Side-chain edits in a nanobody directed at a bacterial DUF3052 family protein

The starting design is a nanobody (VHH) that sets all three of its CDR loops against a bacterial DUF3052 family protein, along a short helical stretch and the loop that follows it. All structures and binding outcomes described here come from computation, and none has been measured. Residues are numbered sequentially along each chain, not by an antibody scheme.

Target sequence: MAAAGYSLTPLAKKLGLKPGFLVKFINPPDYYWTLFTNIPDDLISENDTSVKKNFIHCFFTAAKDLFENLPHIRQELLEDGMIWVSWYKSSSGIKTDITEDVVRDFALKIGLVDIKVCAIDEKWSGLKLVIPVKDRLKKL

Starting nanobody sequence: EVQLVESGGGLVQAGGSLGLSCSASGLNFNLYKMGWYRQAPGKQREFVARISNGGRTNYADTVKGRFTISRDNAKNTVYLQMNSLKPEDTAVYYCSSNLAGLFEYWGQGTLVTVSS

Backbone model:
């Protein structure tokens, strides 16, 4: 829902959630779902690591955890899927060694490219990552 | 605290109609798939009807064409309109809610008795 006197893109649209997506959420803040005014139909949470997801949103507070886990998260992603990586904004006042550049540089090393950055809320930023089209398996 | 409170149950004659409602509080209703289940004495709870957050509906075969599920997101309420009731429809009817398989809540139930 837009704030009084303003129109804001709903978070589900900013993140690119679509009907029927298999989704996974890793370390989201407890209030994560309060950030949404609406979501697409038929989102299905899937935690089985052998099942590829359309959409994964992961939250990190330390670069070490990002580096240790993002490669495994990439393995769970469908070829045309997306990963959102979130970290604390500098403006949040919460100490972290993660910046946008840290996320982007590491993502590139493991075969992901960044598409866009946006605020998730007043504390968290997010960077959208995808498998480059050239590295995807060709559909029949 | 999440609460689902059913109402509208009662005694009705076979062939009659009855409307149930379920008021939800303590959750972001717009995000939840809502449903109705029922349990007759001595039987397992069974699926009756479900409505997705976007309004798509599904029904058990035993109630198709007779029951209609609907929702009013402004009132945080889901409804079950039951027509052409049969004695076999006698049961405690439970409201349920589910967010993407992550969170599930149940009401306490409302009794529907269909007399012959």
């Amino acid at each position: 829902m837009a704030a009084a006197g303003y129109s804001l893109t709903p978070l589900a649209k900013k993140l690119g959630l679509k009907p029927g997506f298999l989704v996974k959420f890793i370390n989201p803040p407890d209030y994560y779902w309060t950030l949404f005014t609406n979501i697409p139909d038929d989102l299905i949470s899937e935690n089985d690591t052998s099942v590829k997801k359309n959409f994964i949103h992961c939250f990190f507070t330390a670069a070490k955890d990002l580096f240790e886990n993002l490669p495994h998260i990439r393995q769970e992603l469908l070829e045309d899927g997306m990963i959102w990586v979130s970290w604390y904004k500098s403006s949040s006042g919460i100490k972290t060694d993660i910046t946008e550049d840290v996320v982007r540089d590491f993502a590139l090393k493991i075969g992901l490219v960044d598409i866009k950055v946006c605020a998730i809320d007043e504390k968290w930023s997010g960077l959208k990552l995808v498998i480059p089209v050239k590295d995807r398996l060709k559909k029949l | 605290e999440v609460q689902l409170v059913e109402s509208g149950g009662g005694l009705v004659q076979a062939g009659g109609s009855l409307g149930l409602s379920c008021s939800a509080s303590g959750l972001n209703f717009n995000l939840y798939k809502m449903g109705w289940y029922r349990q007759a004495p001595g039987k397992q709870r069974e699926f009756v009807a479900r409505i997705s957050n976007g309004g798509r509906t599904n029904y058990a075969d035993t109630v198709k064409g007779r029951f209609t599920i609907s929702r009013d997101n402004a009132k945080n309420t889901v409804y079950l309109q039951m027509n052409s009731l049969k004695p076999e429809d006698t049961a405690v009817y439970y409201c349920s809610s589910n967010l993407a398989g992550l969170f599930e809540y149940w009401g306490q139930g409302t009794l529907v008795t269909v007399s012959s």

In CDR1, Asn28 hydrogen-bonds to the backbone of target Phe36, and Leu31 lies against target Trp33, Phe36, Asn38 and Ile39. CDR2 faces an acidic part of the target loop. Ser52 and the backbone of Gly54 hydrogen-bond to target Asp41, Asn53 bonds to the backbone of target Ile39, and Arg56 forms salt bridges with target Asp41 and Asp42. In CDR3, Leu99, Leu102 and Phe103 gather around target Trp33, while Ala100 touches target Leu43 and makes a backbone-to-backbone hydrogen bond with target Ser45. Each candidate is made from, and compared with, the best design so far, called the template.

The first candidate, A100M, improves predicted binding. In place of alanine's methyl group, methionine extends a flexible nonpolar chain that keeps the contact with target Leu43 and also reaches target Trp33 and the strand residue Phe25. The backbone bond to target Ser45 is absent from this model, while binder Asn28 gains a bond to the backbone of target Trp33. The longer side chain probably fills hydrophobic space that alanine leaves empty. This candidate becomes the template.

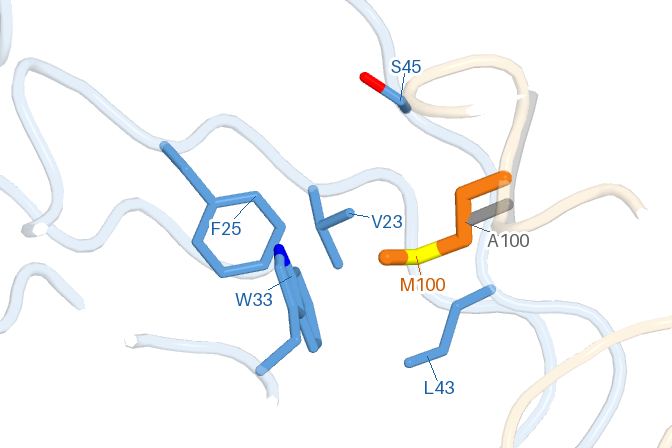
A100M beside target Val23, Phe25, Trp33, Leu43 and Ser45, with the old side chain in gray, the new one in orange and target residues in blue. Here and below, any dashes link polar atoms that lie close in one sampled model; a bond that most other predictions lack is treated as absent in the text.

With N28K in CDR1, predicted binding is essentially unchanged. Asn28 bonds to the target backbone at Trp33 and Phe36, whereas lysine bonds at Thr34 and Phe36, and binder Asn30 picks up the backbone of target Thr37. Both side chains can donate hydrogen bonds to the carbonyls at the end of a helix, so the exchange appears to be an even one. The template keeps Asn28.

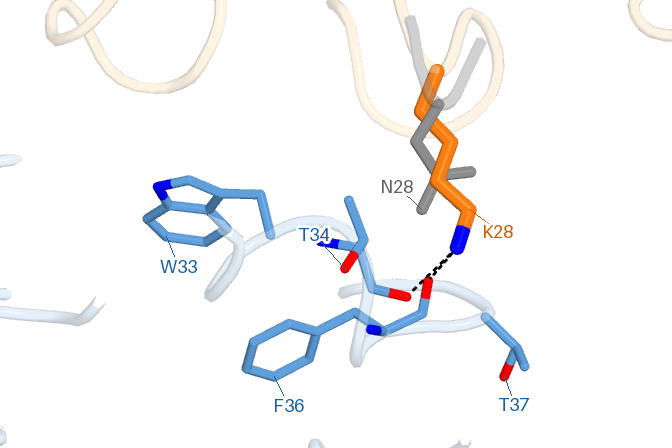
N28K with target Trp33, Thr34, Phe36 and Thr37.

Predicted affinity decreases sharply with M100W. The variant cannot be placed reliably on the target, so its contacts are unknown. Methionine can bend to fit among target Phe25, Trp33 and Leu43, and a broad, rigid indole is probably too bulky for that space. Met100 stays.

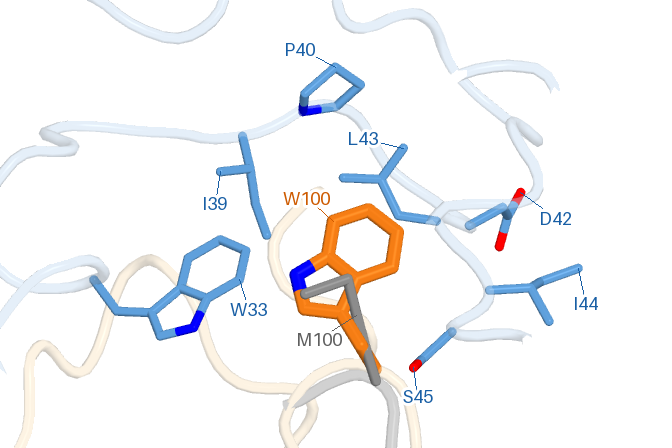
M100W laid onto the template's pose, near target Trp33, Ile39, Leu43 and Ser45.

L31D also greatly reduces predicted binding, and again no dependable arrangement of the complex emerges. Leu31 of CDR1 is surrounded by target Trp33, Phe36, Asn38 and Ile39, a largely nonpolar set. Aspartate would remove that hydrophobic contact and put a charge where it is likely to be poorly solvated. The edit is dropped.

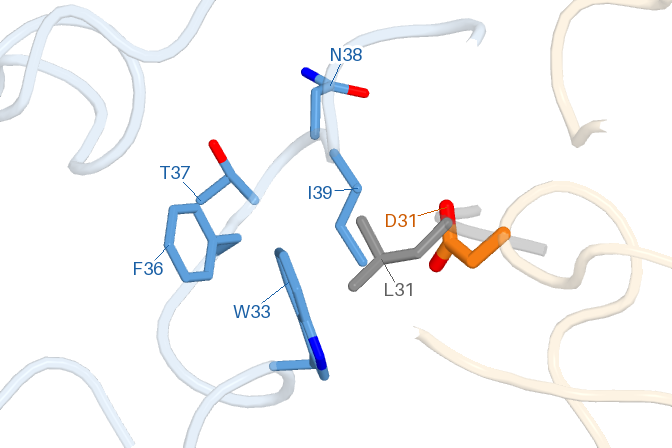
L31D with target Trp33, Phe36, Thr37, Asn38 and Ile39.

For N28W, predicted binding is reduced. The indole rests against target Trp33 and Thr34, but asparagine's bonds to the target backbone are gone. Binder Leu31 also loses touch with target Phe36, although binder Asn30 gains a bond to the backbone of target Thr37. In this template the added ring contact seems not to make up for the losses, and Asn28 is retained.

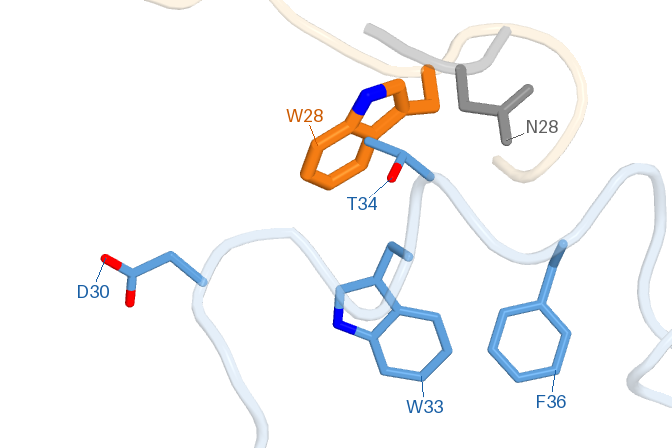
N28W with target Asp30, Trp33, Thr34 and Phe36.

L99M, in CDR3, leaves predicted affinity about where it was. Leucine touches target Trp33, and methionine keeps that contact while extending to target Ile39. The side chain remains nonpolar, which suits these neighbors, but the extra reach brings no clear advantage here. The template is not changed.

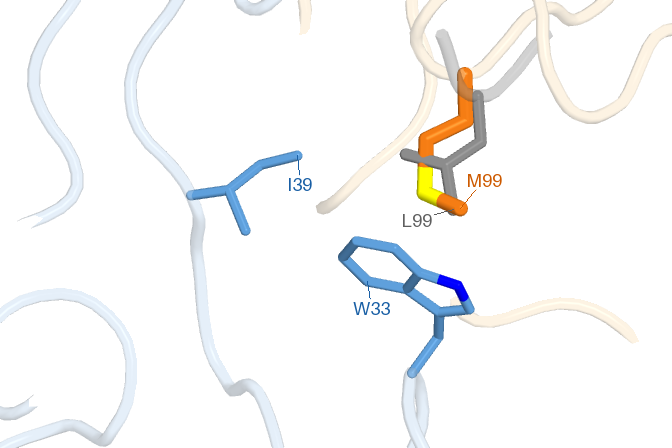
L99M with target Trp33 and Ile39.

The CDR2 edit N53I produces a large decrease in predicted affinity. Asparagine's hydrogen bond to the backbone of target Ile39 gives way to nonpolar contact with that residue and a bond from the binder backbone to target Asp41. Binder Asn28 also loses its bond to target Trp33. The loss of a polar group or the branching close to the backbone may be responsible, but the contacts alone do not account for so large a drop. Asn53 remains.

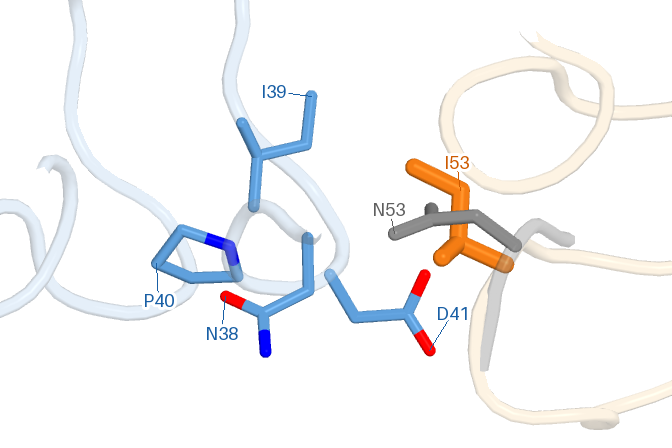
N53I with target Asn38, Ile39, Pro40 and Asp41.

The next candidate changes adjacent CDR2 residues together, S52F+N53Q+G54S, and predicted binding is improved. Phe52 lies against target Asp41, giving up the hydrogen bond that serine made there. Ser54 keeps glycine's backbone bond to Asp41 and adds one through its hydroxyl, a good partner for a carboxylate. Gln53 touches target Ile39 and bonds to Asp41 through its backbone. Ile53 made the same contacts, so they are unlikely to explain the gain by themselves. No candidate isolates any of these edits, so the credit belongs to the set, which is carried into the template.

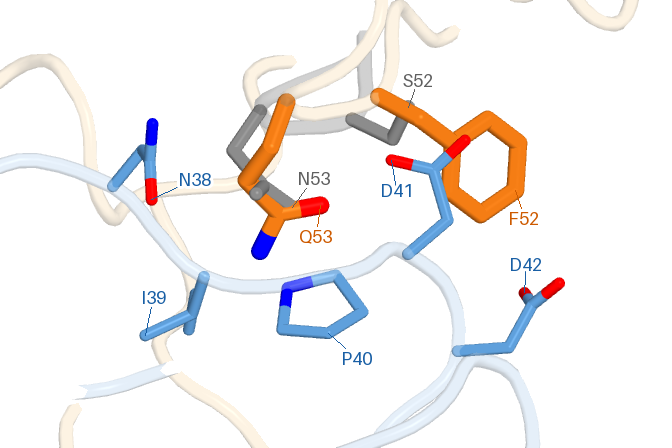
S52F and N53Q with target Asn38, Ile39, Pro40, Asp41 and Asp42.

On this template, L31E strongly reduces predicted binding and leaves the position of the nanobody uncertain. Glutamate is longer than aspartate, yet it fares similarly in place of the leucine that meets target Trp33, Phe36, Asn38 and Ile39. The shared result suggests that this mostly hydrophobic patch disfavors a carboxylate at either length. Leu31 is kept.

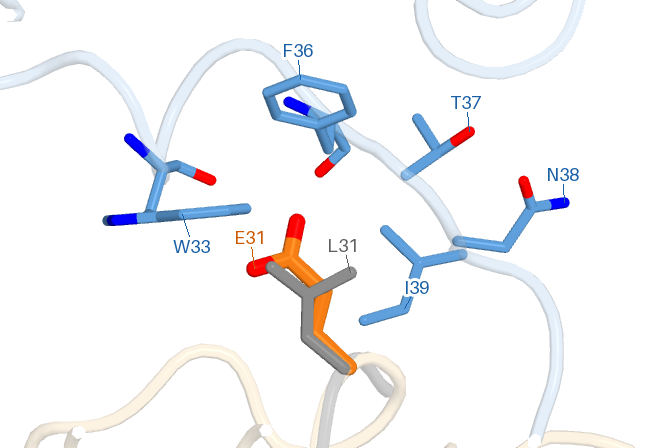
L31E laid onto the template's pose, with target Trp33, Phe36, Thr37, Asn38 and Ile39.

Predicted affinity decreases steeply with S54F, for which no credible bound structure is obtained. Ser54 engages target Asp41 through both backbone and hydroxyl. A phenyl ring cannot replace the hydroxyl's bond and may crowd the target loop. The template retains serine.

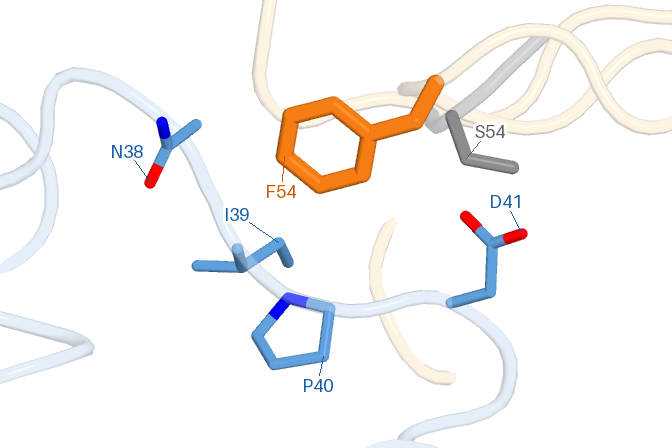
S54F laid onto the template's pose, with target Asn38, Ile39, Pro40 and Asp41.

M100T reduces predicted binding. In the current template, Met100 touches target Phe25, Trp33, Ile39, Leu43 and Ile44, and its backbone bonds to target Ser45. Threonine keeps Trp33, Leu43 and the backbone bond, and adds a side-chain hydrogen bond to Ser45, but it falls short of Phe25, Ile39 and Ile44. Binder Asn28 loses its bonds to the target backbone, and binder Leu102 loses contact with target Trp33. As with alanine, a short side chain seems to leave the hydrophobic space underfilled, and the new polar bond does not appear to compensate. Met100 is kept.

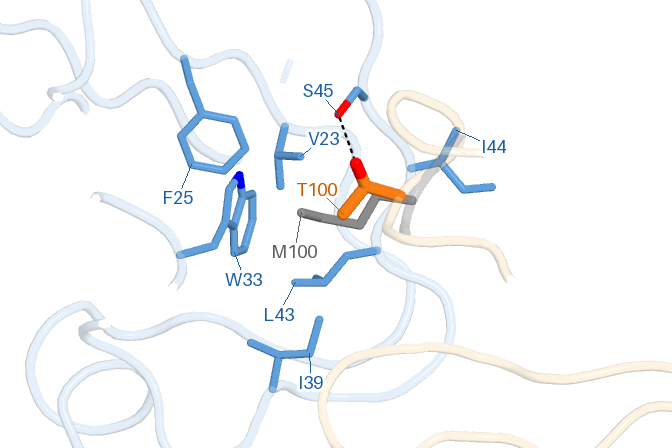
M100T with target Phe25, Trp33, Ile39, Leu43, Ile44 and Ser45.

L99M is tried again, now alongside the edited CDR2, and predicted affinity increases. As before, methionine preserves leucine's contact with target Trp33 and adds target Ile39, so the contacts do not explain the different outcome. One possibility is that the extra reach matters more now that binder Gln53 and Met100 also touch Ile39. Met99 enters the template.

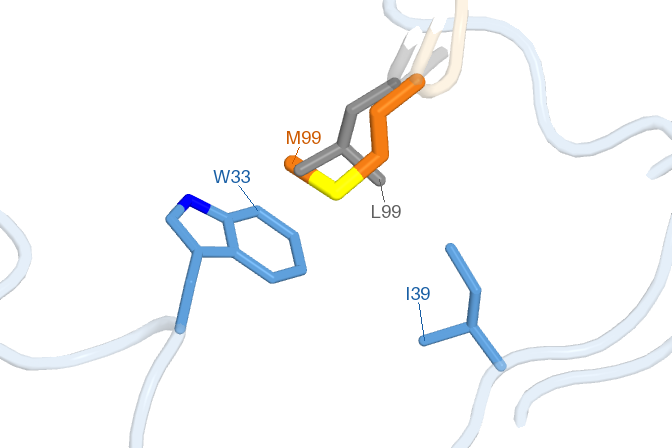
L99M with target Trp33 and Ile39.

With M99E, predicted binding is heavily reduced, and the complex cannot be modelled with confidence. Glutamate is close to methionine in length, but it would bring a charged tip to target Trp33 and Ile39. Since both leucine and methionine are accommodated, the position most likely depends on nonpolar character. Met99 stays.

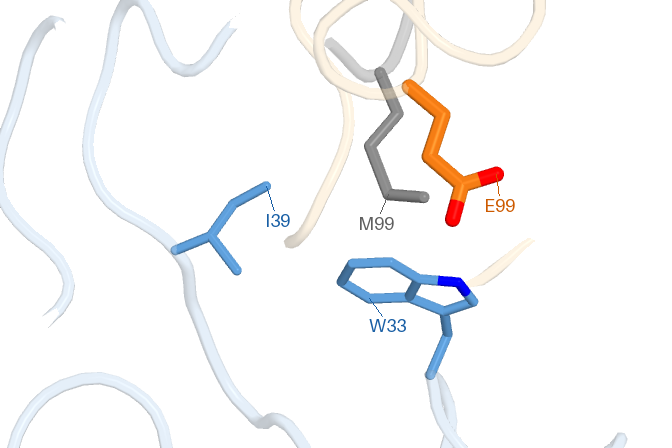
M99E laid onto the template's pose, with target Trp33 and Ile39.

A repeat of N28W on the present template leaves predicted binding about the same. Tryptophan again trades the bonds to the target backbone at Trp33 and Phe36 for contact with target Trp33 and Thr34. This time binder Leu31 stays against target Phe36, while binder Leu102 and Phe103 lose contact with target Trp33. It is not clear from these shifts why the earlier penalty disappears. Without a gain, the edit is not adopted.

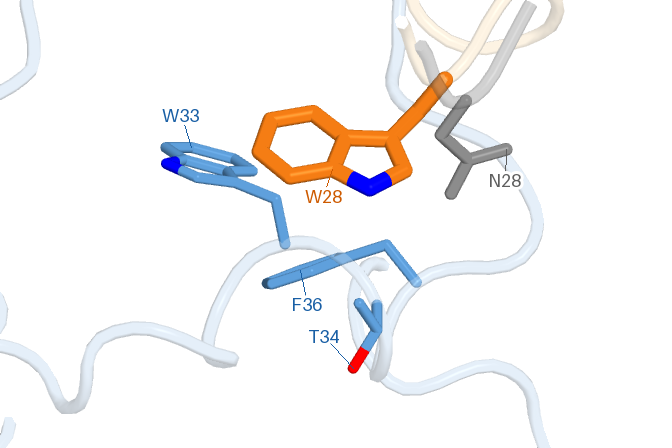
N28W with target Trp33, Thr34 and Phe36.

S54H causes a large decrease in predicted affinity. Histidine touches target Asn38 and bonds to the backbone of target Ile39, but serine's backbone and hydroxyl bonds to target Asp41 are lost. Polarity alone is apparently not enough here, and the ring may be too large to sit as serine does. Ser54 is retained.

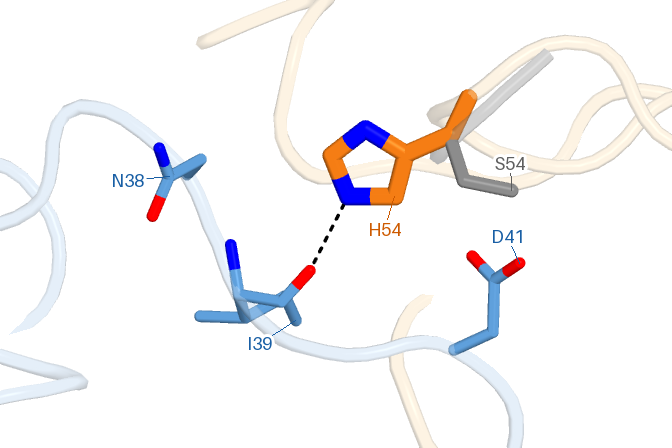
S54H with target Asn38, Ile39 and Asp41.

Predicted binding is also much reduced by S54L. Leucine keeps the backbone bond to target Asp41, loses the hydroxyl bond and gains no contact in return. Because glycine also lacks a hydroxyl and was accommodated in the earlier templates, bulk is the likelier problem shared by leucine, histidine and phenylalanine. The template stands.

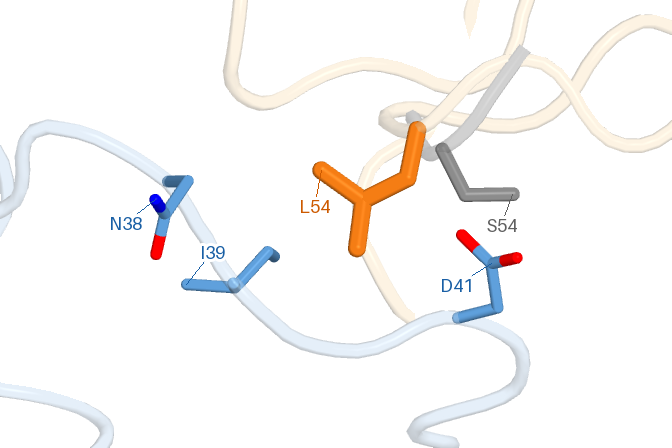
S54L with target Asn38, Ile39 and Asp41.

The best design overall is therefore S52F+N53Q+G54S+L99M+A100M. Its predicted binding is greatly improved over the starting design, and its interface is modelled with confidence.

Final nanobody sequence: EVQLVESGGGLVQAGGSLGLSCSASGLNFNLYKMGWYRQAPGKQREFVARIFQSGRTNYADTVKGRFTISRDNAKNTVYLQMNSLKPEDTAVYYCSSNMMGLFEYWGQGTLVTVSS

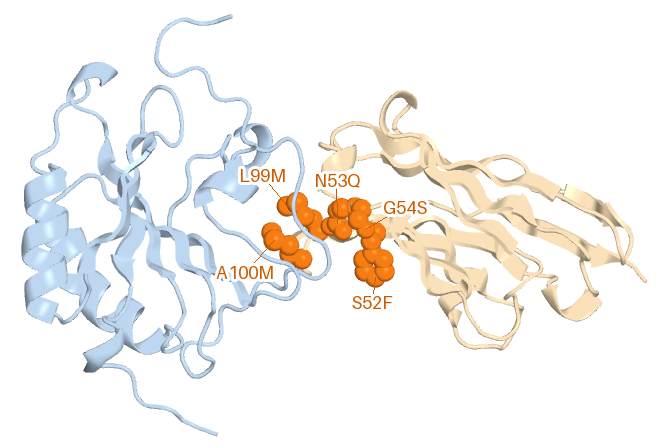
The final complex, with the target in pale blue, the nanobody in pale orange and the side chains that differ from the start as orange spheres.

The predictions favor a binder that covers the hydrophobic surface around target Trp33 and Ile39 with nonpolar side chains. Leucine suits binder position 31 and methionine suits position 99, although its advantage over leucine appears only with the edited CDR2. Acidic residues are best avoided at both. Position 100 favors the long, flexible methionine, which reaches target Phe25, Leu43 and Ile44, over the shorter alanine and threonine or the bulky tryptophan. Binder position 28 is more permissive, accepting either hydrogen-bond donor tried, whereas tryptophan is neutral at best.

Around target Asp41, the predictions favor Phe52, Gln53 and Ser54 as a group, with position 54 kept small and able to hydrogen-bond to the carboxylate. Large side chains at 54 are disfavored, as is isoleucine at 53 in the one setting tried. Binder Arg56 pairs with target Asp41 and Asp42, and binder Leu102 and Phe103 flank target Trp33, but these positions are never varied, so their contribution is untested.